Interviewer: What chemical problem does this site pose?

Designer: The target, a DUF6894 domain-containing protein from Rhizobium radiobacter, presents acidic side chains beside nonpolar ones across helix, strand and loop. A binder has to cover the greasy surface without stranding those charges. Every structure and binding effect here is computed, so however plausible, none is a measurement.

Interviewer: The target sequence is: MPRYFFHVRDAEGLSVDTEGAMLSDDERACIEAVQAAREMLAEKILKNEVVDGAEFEVVRGDGVLVAKIPLKSVVRFE

The starting binder, a nanobody numbered sequentially along its chain, is: QVQLVETGGGLVQAGGSLRLSCAASGSTSSIYSMGWFRQAPGKEREFVATIDLSDDSTYYADSVKGRFTISRDNGKNMVYLQMHSLKPEDTAIYYCAAKRRFRRSSIVIYAYWGQGTQVTVSS

Folding the sequences together gives this model.
Amino acid sequence: MPRYFFHVRDAEGLSVDTEGAMLSDDERACIEAVQAAREMLAEKILKNEVVDGAEFEVVRGDGVLVAKIPLKSVVRFE
Amino acid sequence: QVQLVETGGGLVQAGGSLRLSCAASGSTSSIYSMGWFRQAPGKEREFVATIDLSDDSTYYADSVKGRFTISRDNGKNMVYLQMHSLKPEDTAIYYCAAKRRFRRSSIVIYAYWGQGTQVTVSS
């Protein structure tokens, strides 16, 4: 199983994930990141906090950037 | 919500020692591990040390291994960074950070950060 790293980028910089997680594939890694982002966003909404443009950067163990997932992108408005 | 507050920073001569403390408060049951990062002027924030709160396993950056010790106070959500043999290149703002678990995802991330405490090592 490949290792995936879930870095968080915001206005203050990059919070580097040094440990990562063993996941089955790129699609599974993105699903896990989206679910975490939704939970973080829900918490900010409940606390009436600003959603500040933070995003996940999902990187595979071989160094490939798999996805960038802005927290805002995990909620639908329409 | 979790708040992290660092204390213990200051000015110290090269070869000296300093102990940083980090207090976690609020909804601390979701914290998986706690650790320290540092950021020198003009550089990116870098990992220093971490401790897993379930089994006290510790991990250190190579640049501090043998000189710094991370530890914690059971039941009080306090984490300490004991620094020995300090060098001018250790000068930085030191940040306490905590990894959280999620209910609907298996990943953990550094979700909580303190304000930082300045450590200055003079030559």

How do they meet?

Designer: Mostly through the binder's CDR3 loop. Its Phe102, Ser105 and Ile107 lie against the target helix running through Glu32, Ala36 and Met40, while its Lys99 and Arg100 pair with acidic side chains.

Interviewer: Is binding impaired by I109Y, in CDR3?

Designer: Yes, it is predicted to be impaired. Ile109 touches target Val8, Met40 and Phe56. Tyrosine keeps Met40 and hydrogen-bonds to target Glu43 but leaves the others, and binder Ile107 also loses Phe56. The polar gain apparently cannot repay the lost packing.

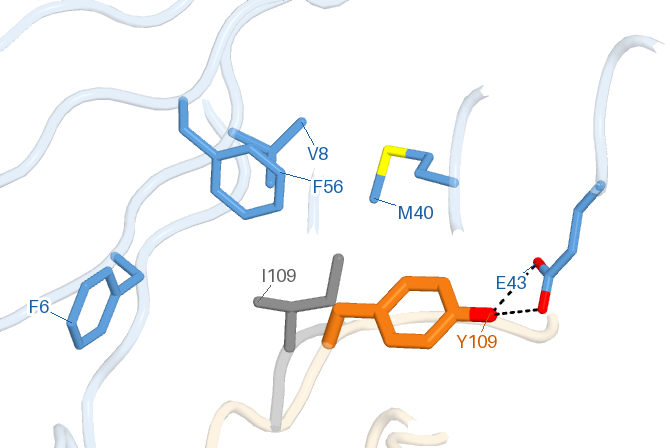
I109Y near target Val8, Met40, Glu43 and Phe56, with the old side chain gray, the new one orange and target residues blue. Dashes in these pictures mark polar contacts in a single prediction; the text goes by what most predictions agree on, which may be fewer bonds.

Interviewer: What happens to affinity when S105N is introduced?

Designer: Predicted affinity falls sharply. Ser105 lies against target Gln35 and Ala36 and hydrogen-bonds to both the backbone and side chain of Glu32. With asparagine, no reliable binding arrangement emerges, perhaps because space against the helix is tight.

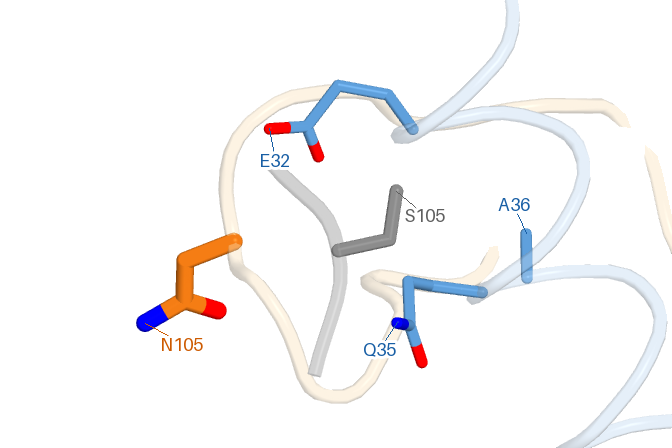
S105N overlaid on the lead's pose, beside target Glu32, Gln35 and Ala36.

Interviewer: Does Y110R, also in CDR3, disrupt association?

Designer: No, modelled association is about the same. Tyrosine only grazes target Ser15 and Val16, and arginine does likewise, also brushing Thr18. The added charge finds no acidic partner.

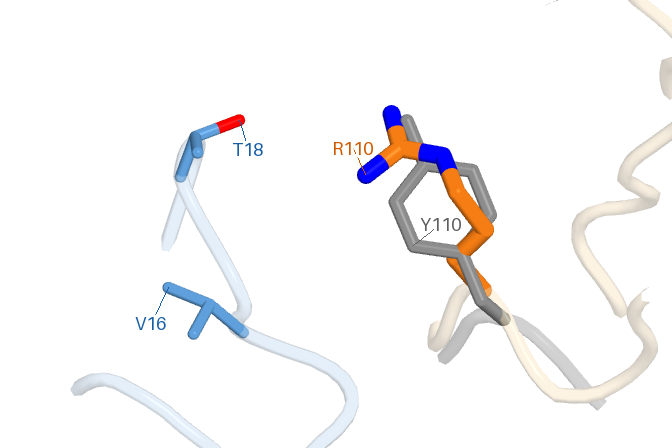
Y110R beside target Val16 and Thr18.

Interviewer: Is F102H expected to enhance or reduce affinity?

Designer: To reduce it. Phe102 covers target Ala36, Glu39 and Met40. Histidine gains a hydrogen bond to Glu39 but gives up Met40, suggesting that nonpolar coverage matters more here.

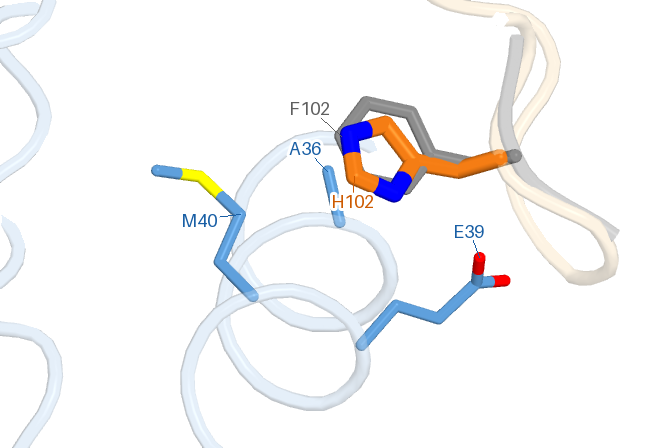
F102H beside target Ala36, Glu39 and Met40.

Interviewer: Does binding suffer with S105P?

Designer: Severely, in the prediction. The complex no longer settles convincingly. Proline lacks the hydroxyl serine offers target Glu32, and its ring constrains the backbone, which may distort the loop.

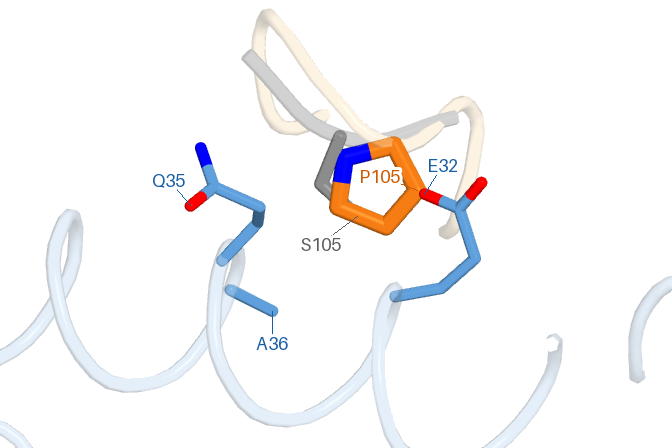
S105P beside target Glu32, Gln35 and Ala36.

Interviewer: What happens to affinity with F102Y?

Designer: Computed affinity falls. Tyrosine keeps target Glu39 and Met40 and hydrogen-bonds to Glu43, but leaves Ala36, while binder Arg100 loses its salt bridge to Glu39. As with histidine, a polar bond comes at the expense of packing.

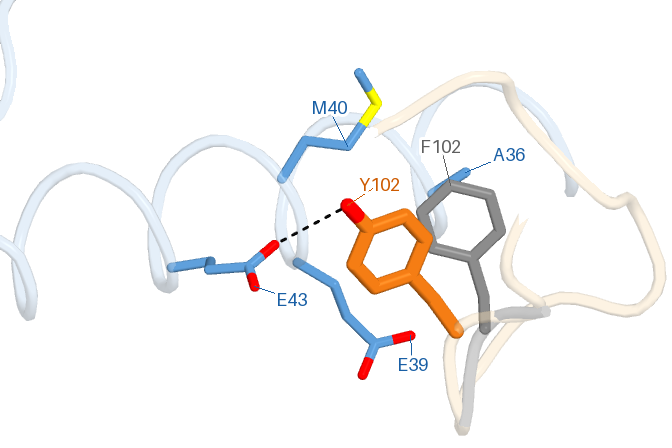
F102Y beside target Ala36, Glu39, Met40 and Glu43.

Interviewer: Does Y59F, in CDR2, disrupt association?

Designer: No, it is predicted to be essentially unaffected. Tyr59 only skims target Glu19, and phenylalanine makes no lasting contact, so the hydroxyl seems dispensable.

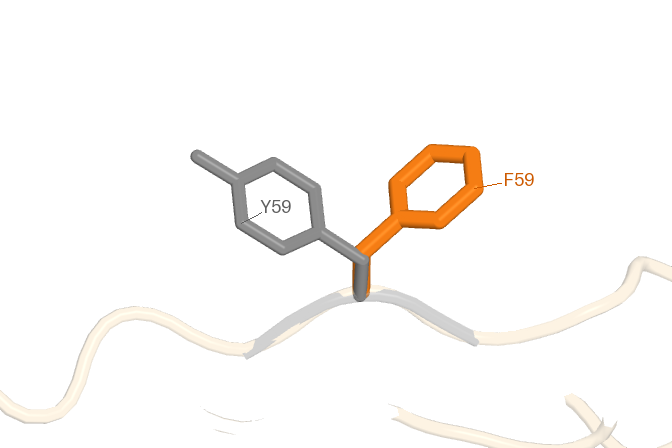
Y59F, with the old binder overlaid on the new pose and no target residue close enough to draw.

Interviewer: Should D52R, in the same loop, enhance or reduce affinity?

Designer: It is expected to enhance it, and this candidate becomes the current lead. Asp52 has no steady partner, whereas arginine forms a salt bridge with target Glu19. Binder Tyr32, in CDR1, now packs and hydrogen-bonds there too. Presenting a positive charge to this acidic loop apparently outweighs some lost packing at binder Ile107 and Ile109.

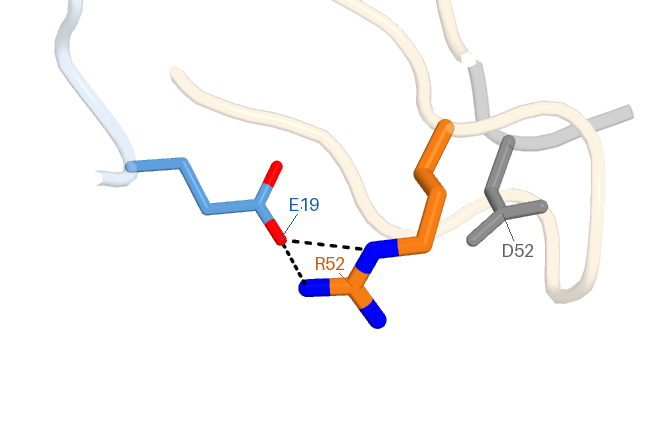
D52R beside target Glu19.

Interviewer: Is binding impaired by R52K?

Designer: No, predicted binding is preserved. Lysine keeps the salt bridge to target Glu19, although binder Tyr32 stops packing there. The charge seems to count more than the shape. The current lead retains arginine.

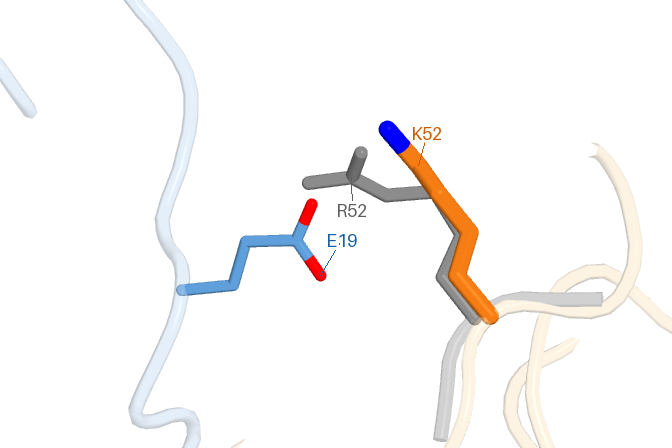
R52K beside target Glu19.

Interviewer: What happens to affinity with Y59L+S105R+A111F?

Designer: Predicted affinity plunges, with no dependable pose. In the current lead, Tyr59 rests on target Thr18, Ser105 bonds to Glu32, and Ala111 grazes Met40. A long arginine might crowd the helix, but no substitution can be blamed individually.

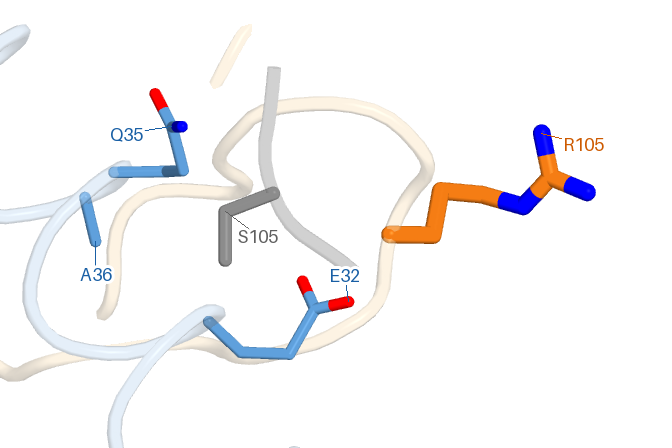
S105R overlaid on the lead's pose, beside target Glu32, Gln35 and Ala36.

Interviewer: Does S105T disrupt association?

Designer: Yes, modelled association weakens. Yet threonine keeps serine's hydrogen bonds to target Glu32 and its packing against Gln35 and Ala36, and adds packing on Glu32. The contacts don't explain the decline.

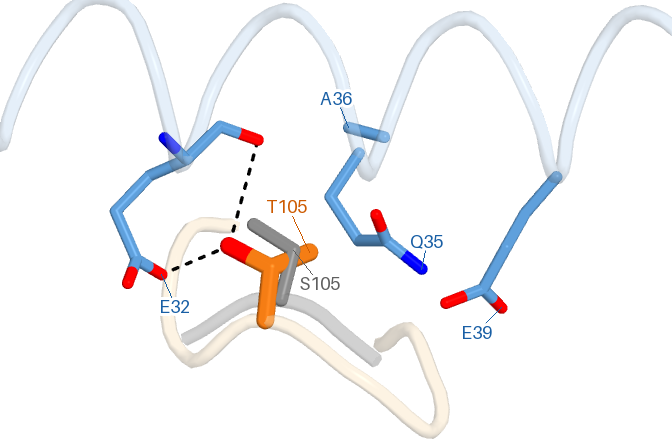
S105T beside target Glu32, Gln35, Ala36 and Glu39.

Interviewer: Is K99Q+F102L+I107V expected to enhance or reduce affinity?

Designer: Neither. Glutamine gives up lysine's salt bridge to target Asp17, while leucine covers the same residues as phenylalanine. Valine keeps target Phe6 and Ala36, exchanging Glu32 and Ala33 for Phe56. Binder Ser105 loses its hydrogen bonds, but Phe47 and Val108 gain packing, so the effects may cancel. The current lead stands.

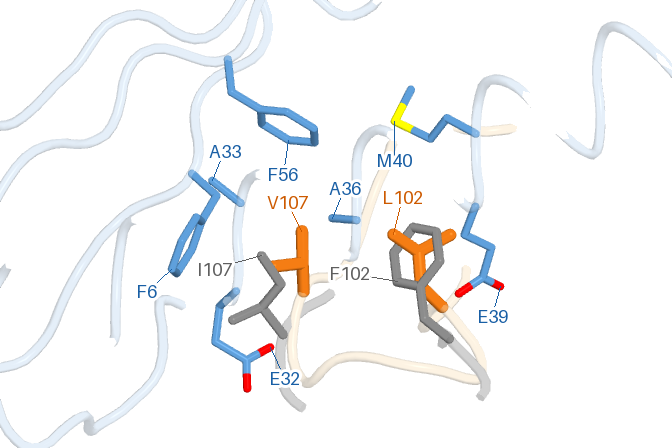
I107V and F102L among target Phe6, Ala36, Glu39, Met40 and Phe56.

Interviewer: Is binding impaired by I107Y?

Designer: Yes, heavily, according to the prediction, which finds no trustworthy complex. Ile107 nestles between the target's strand residue Phe6 and its helix residues Glu32, Ala33 and Ala36. A large, polar-tipped ring probably cannot fit there.

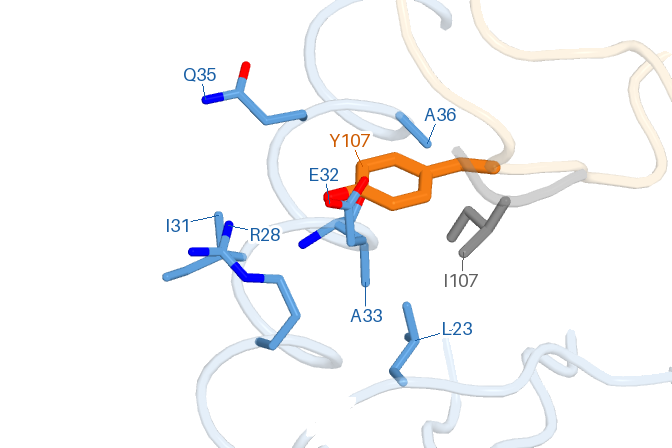
I107Y overlaid on the lead's pose, near target Leu23, Glu32, Ala33 and Ala36.

Interviewer: What happens to affinity when S105D is introduced?

Designer: Computed affinity drops steeply, and the pose becomes uncertain. Where serine donates hydrogen bonds to target Glu32, aspartate would bring a like charge, plausibly adding repulsion to crowding.

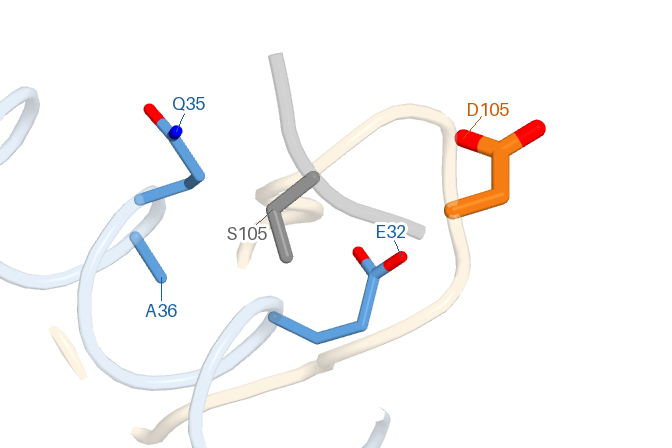
S105D overlaid on the lead's pose, beside target Glu32, Gln35 and Ala36.

Interviewer: Does K99H+F102L+S105Y disrupt association?

Designer: Yes, a major disruption is predicted. Histidine loses the salt bridge to target Asp17, while leucine preserves the helix packing. Tyr105 has no stable contact, and its neighbor Ser106 loses a backbone hydrogen bond to target Glu32. I suspect the tyrosine, though this candidate doesn't isolate it.

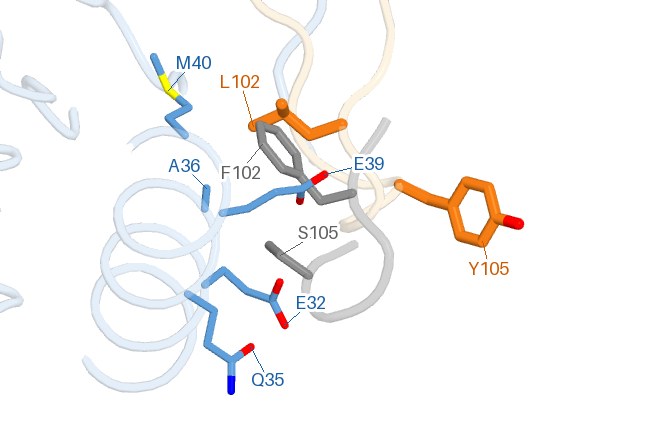
F102L and S105Y near target Glu32, Gln35, Ala36, Glu39 and Met40.

Interviewer: Is Y110W expected to be enhancing or reducing?

Designer: Enhancing, so it joins Arg52 in the current lead. Tyr110 by now rests on target Ser15. Tryptophan keeps that contact and adds a hydrogen bond to the backbone of target Val16. Its ring seems to combine packing with a well-placed donor, which neither tyrosine nor arginine achieves.

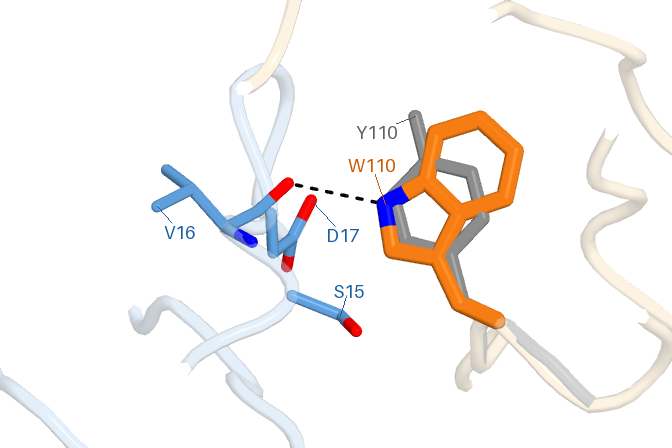
Y110W beside target Ser15, Val16 and Asp17.

Interviewer: Is binding impaired by K99Q+F102I+S105T?

Designer: Not at all. It is predicted to improve, and all these substitutions enter the current lead. Gln99 gives up the salt bridge to target Asp17, Ile102 still covers Ala36, Glu39 and Met40, and Thr105 packs against Glu32, Gln35 and Ala36 without serine's hydrogen bonds. Several polar links to Glu39 disappear, while binder Glu44, Phe47 and Thr50 gain packing on target Gly13, Val16 and Thr18, respectively.

The binder may be seating itself a little differently. Since S105T alone is unfavorable in an earlier lead, context appears to matter, and the credit belongs to the combination.

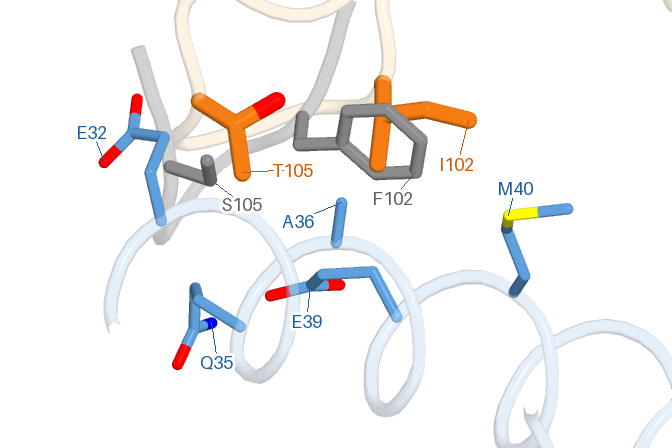
S105T and F102I beside target Glu32, Gln35, Ala36, Glu39 and Met40.

Interviewer: What happens to affinity with I107D?

Designer: Predicted affinity collapses, and no credible pose remains. Isoleucine contacts target Phe6, Glu32, Ala36 and Phe56. Aspartate would bury a charge in this largely nonpolar hollow, next to another acid, which is probably costly.

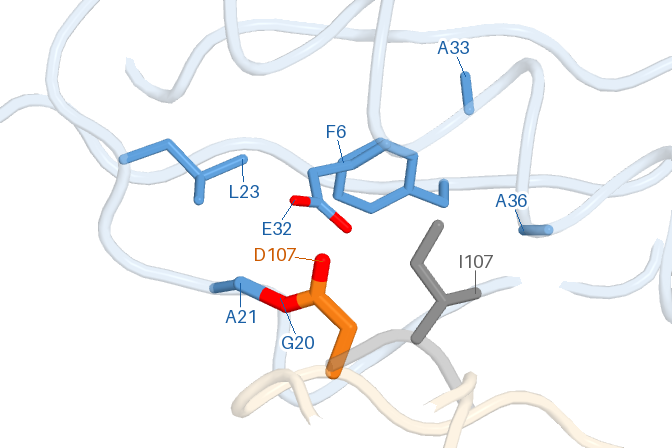
I107D near target Phe6, Glu32, Ala33 and Ala36.

Interviewer: Does T105I disrupt association?

Designer: Yes, modelled association weakens. Isoleucine keeps target Glu32 and Ala36 but loses Gln35, and binder Ser106 loses its hydrogen bonds to Glu32. The extra bulk may nudge the loop off the helix.

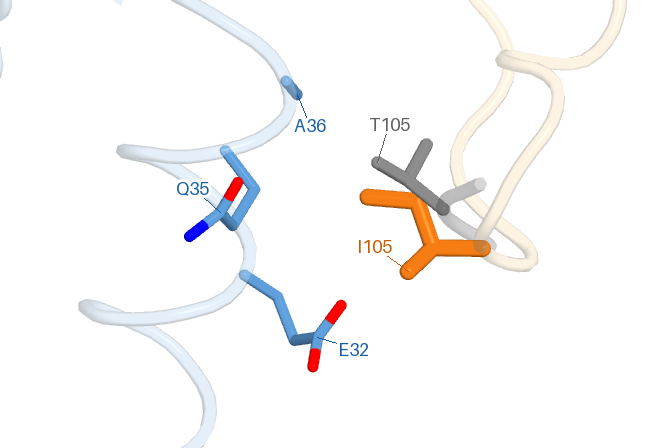
T105I beside target Glu32, Gln35 and Ala36.

Interviewer: Which design comes out best overall?

Designer: The one carrying D52R+K99Q+F102I+S105T+Y110W. Its predicted binding is far better than the starting binder's, and its interface is modelled with confidence. Its sequence is: QVQLVETGGGLVQAGGSLRLSCAASGSTSSIYSMGWFRQAPGKEREFVATIRLSDDSTYYADSVKGRFTISRDNGKNMVYLQMHSLKPEDTAIYYCAAQRRIRRTSIVIWAYWGQGTQVTVSS

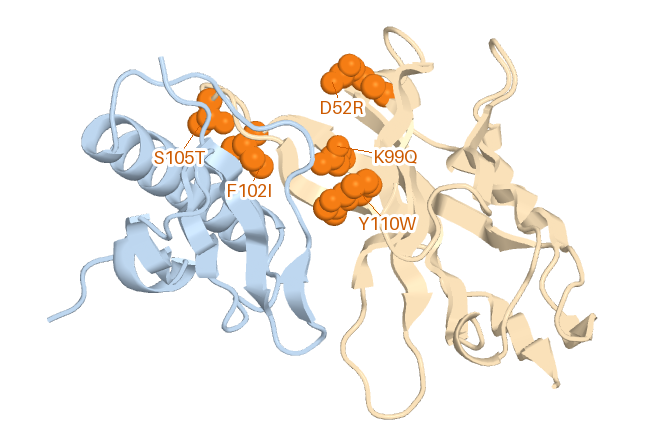
The whole final complex, with the target pale blue, the binder pale orange and side chains that differ from the start as orange spheres.

Interviewer: So what does this target want from a binder?

Designer: The predictions favor a nonpolar CDR3 core, with Ile107 against target Phe6, Ala36 and Phe56, Ile109 against Met40 and Phe56, and a hydrophobic residue at binder position 102 over Ala36 and Met40. Position 105 should stay small, either serine or, in the right combination, threonine, beside Ser106 bonding to target Glu32.

Around that core, they favor a positive charge at binder position 52 for target Glu19, and tryptophan at 110 for Ser15 and the Val16 backbone. Binder Arg100 and Arg103 pair with target Glu43 and Glu39, whereas the charge at 99 can go, at least alongside other substitutions. They disfavor bulk or negative charge at 105 and 107, proline at 105, and polar rings that trade packing for a hydrogen bond at 102 or 109.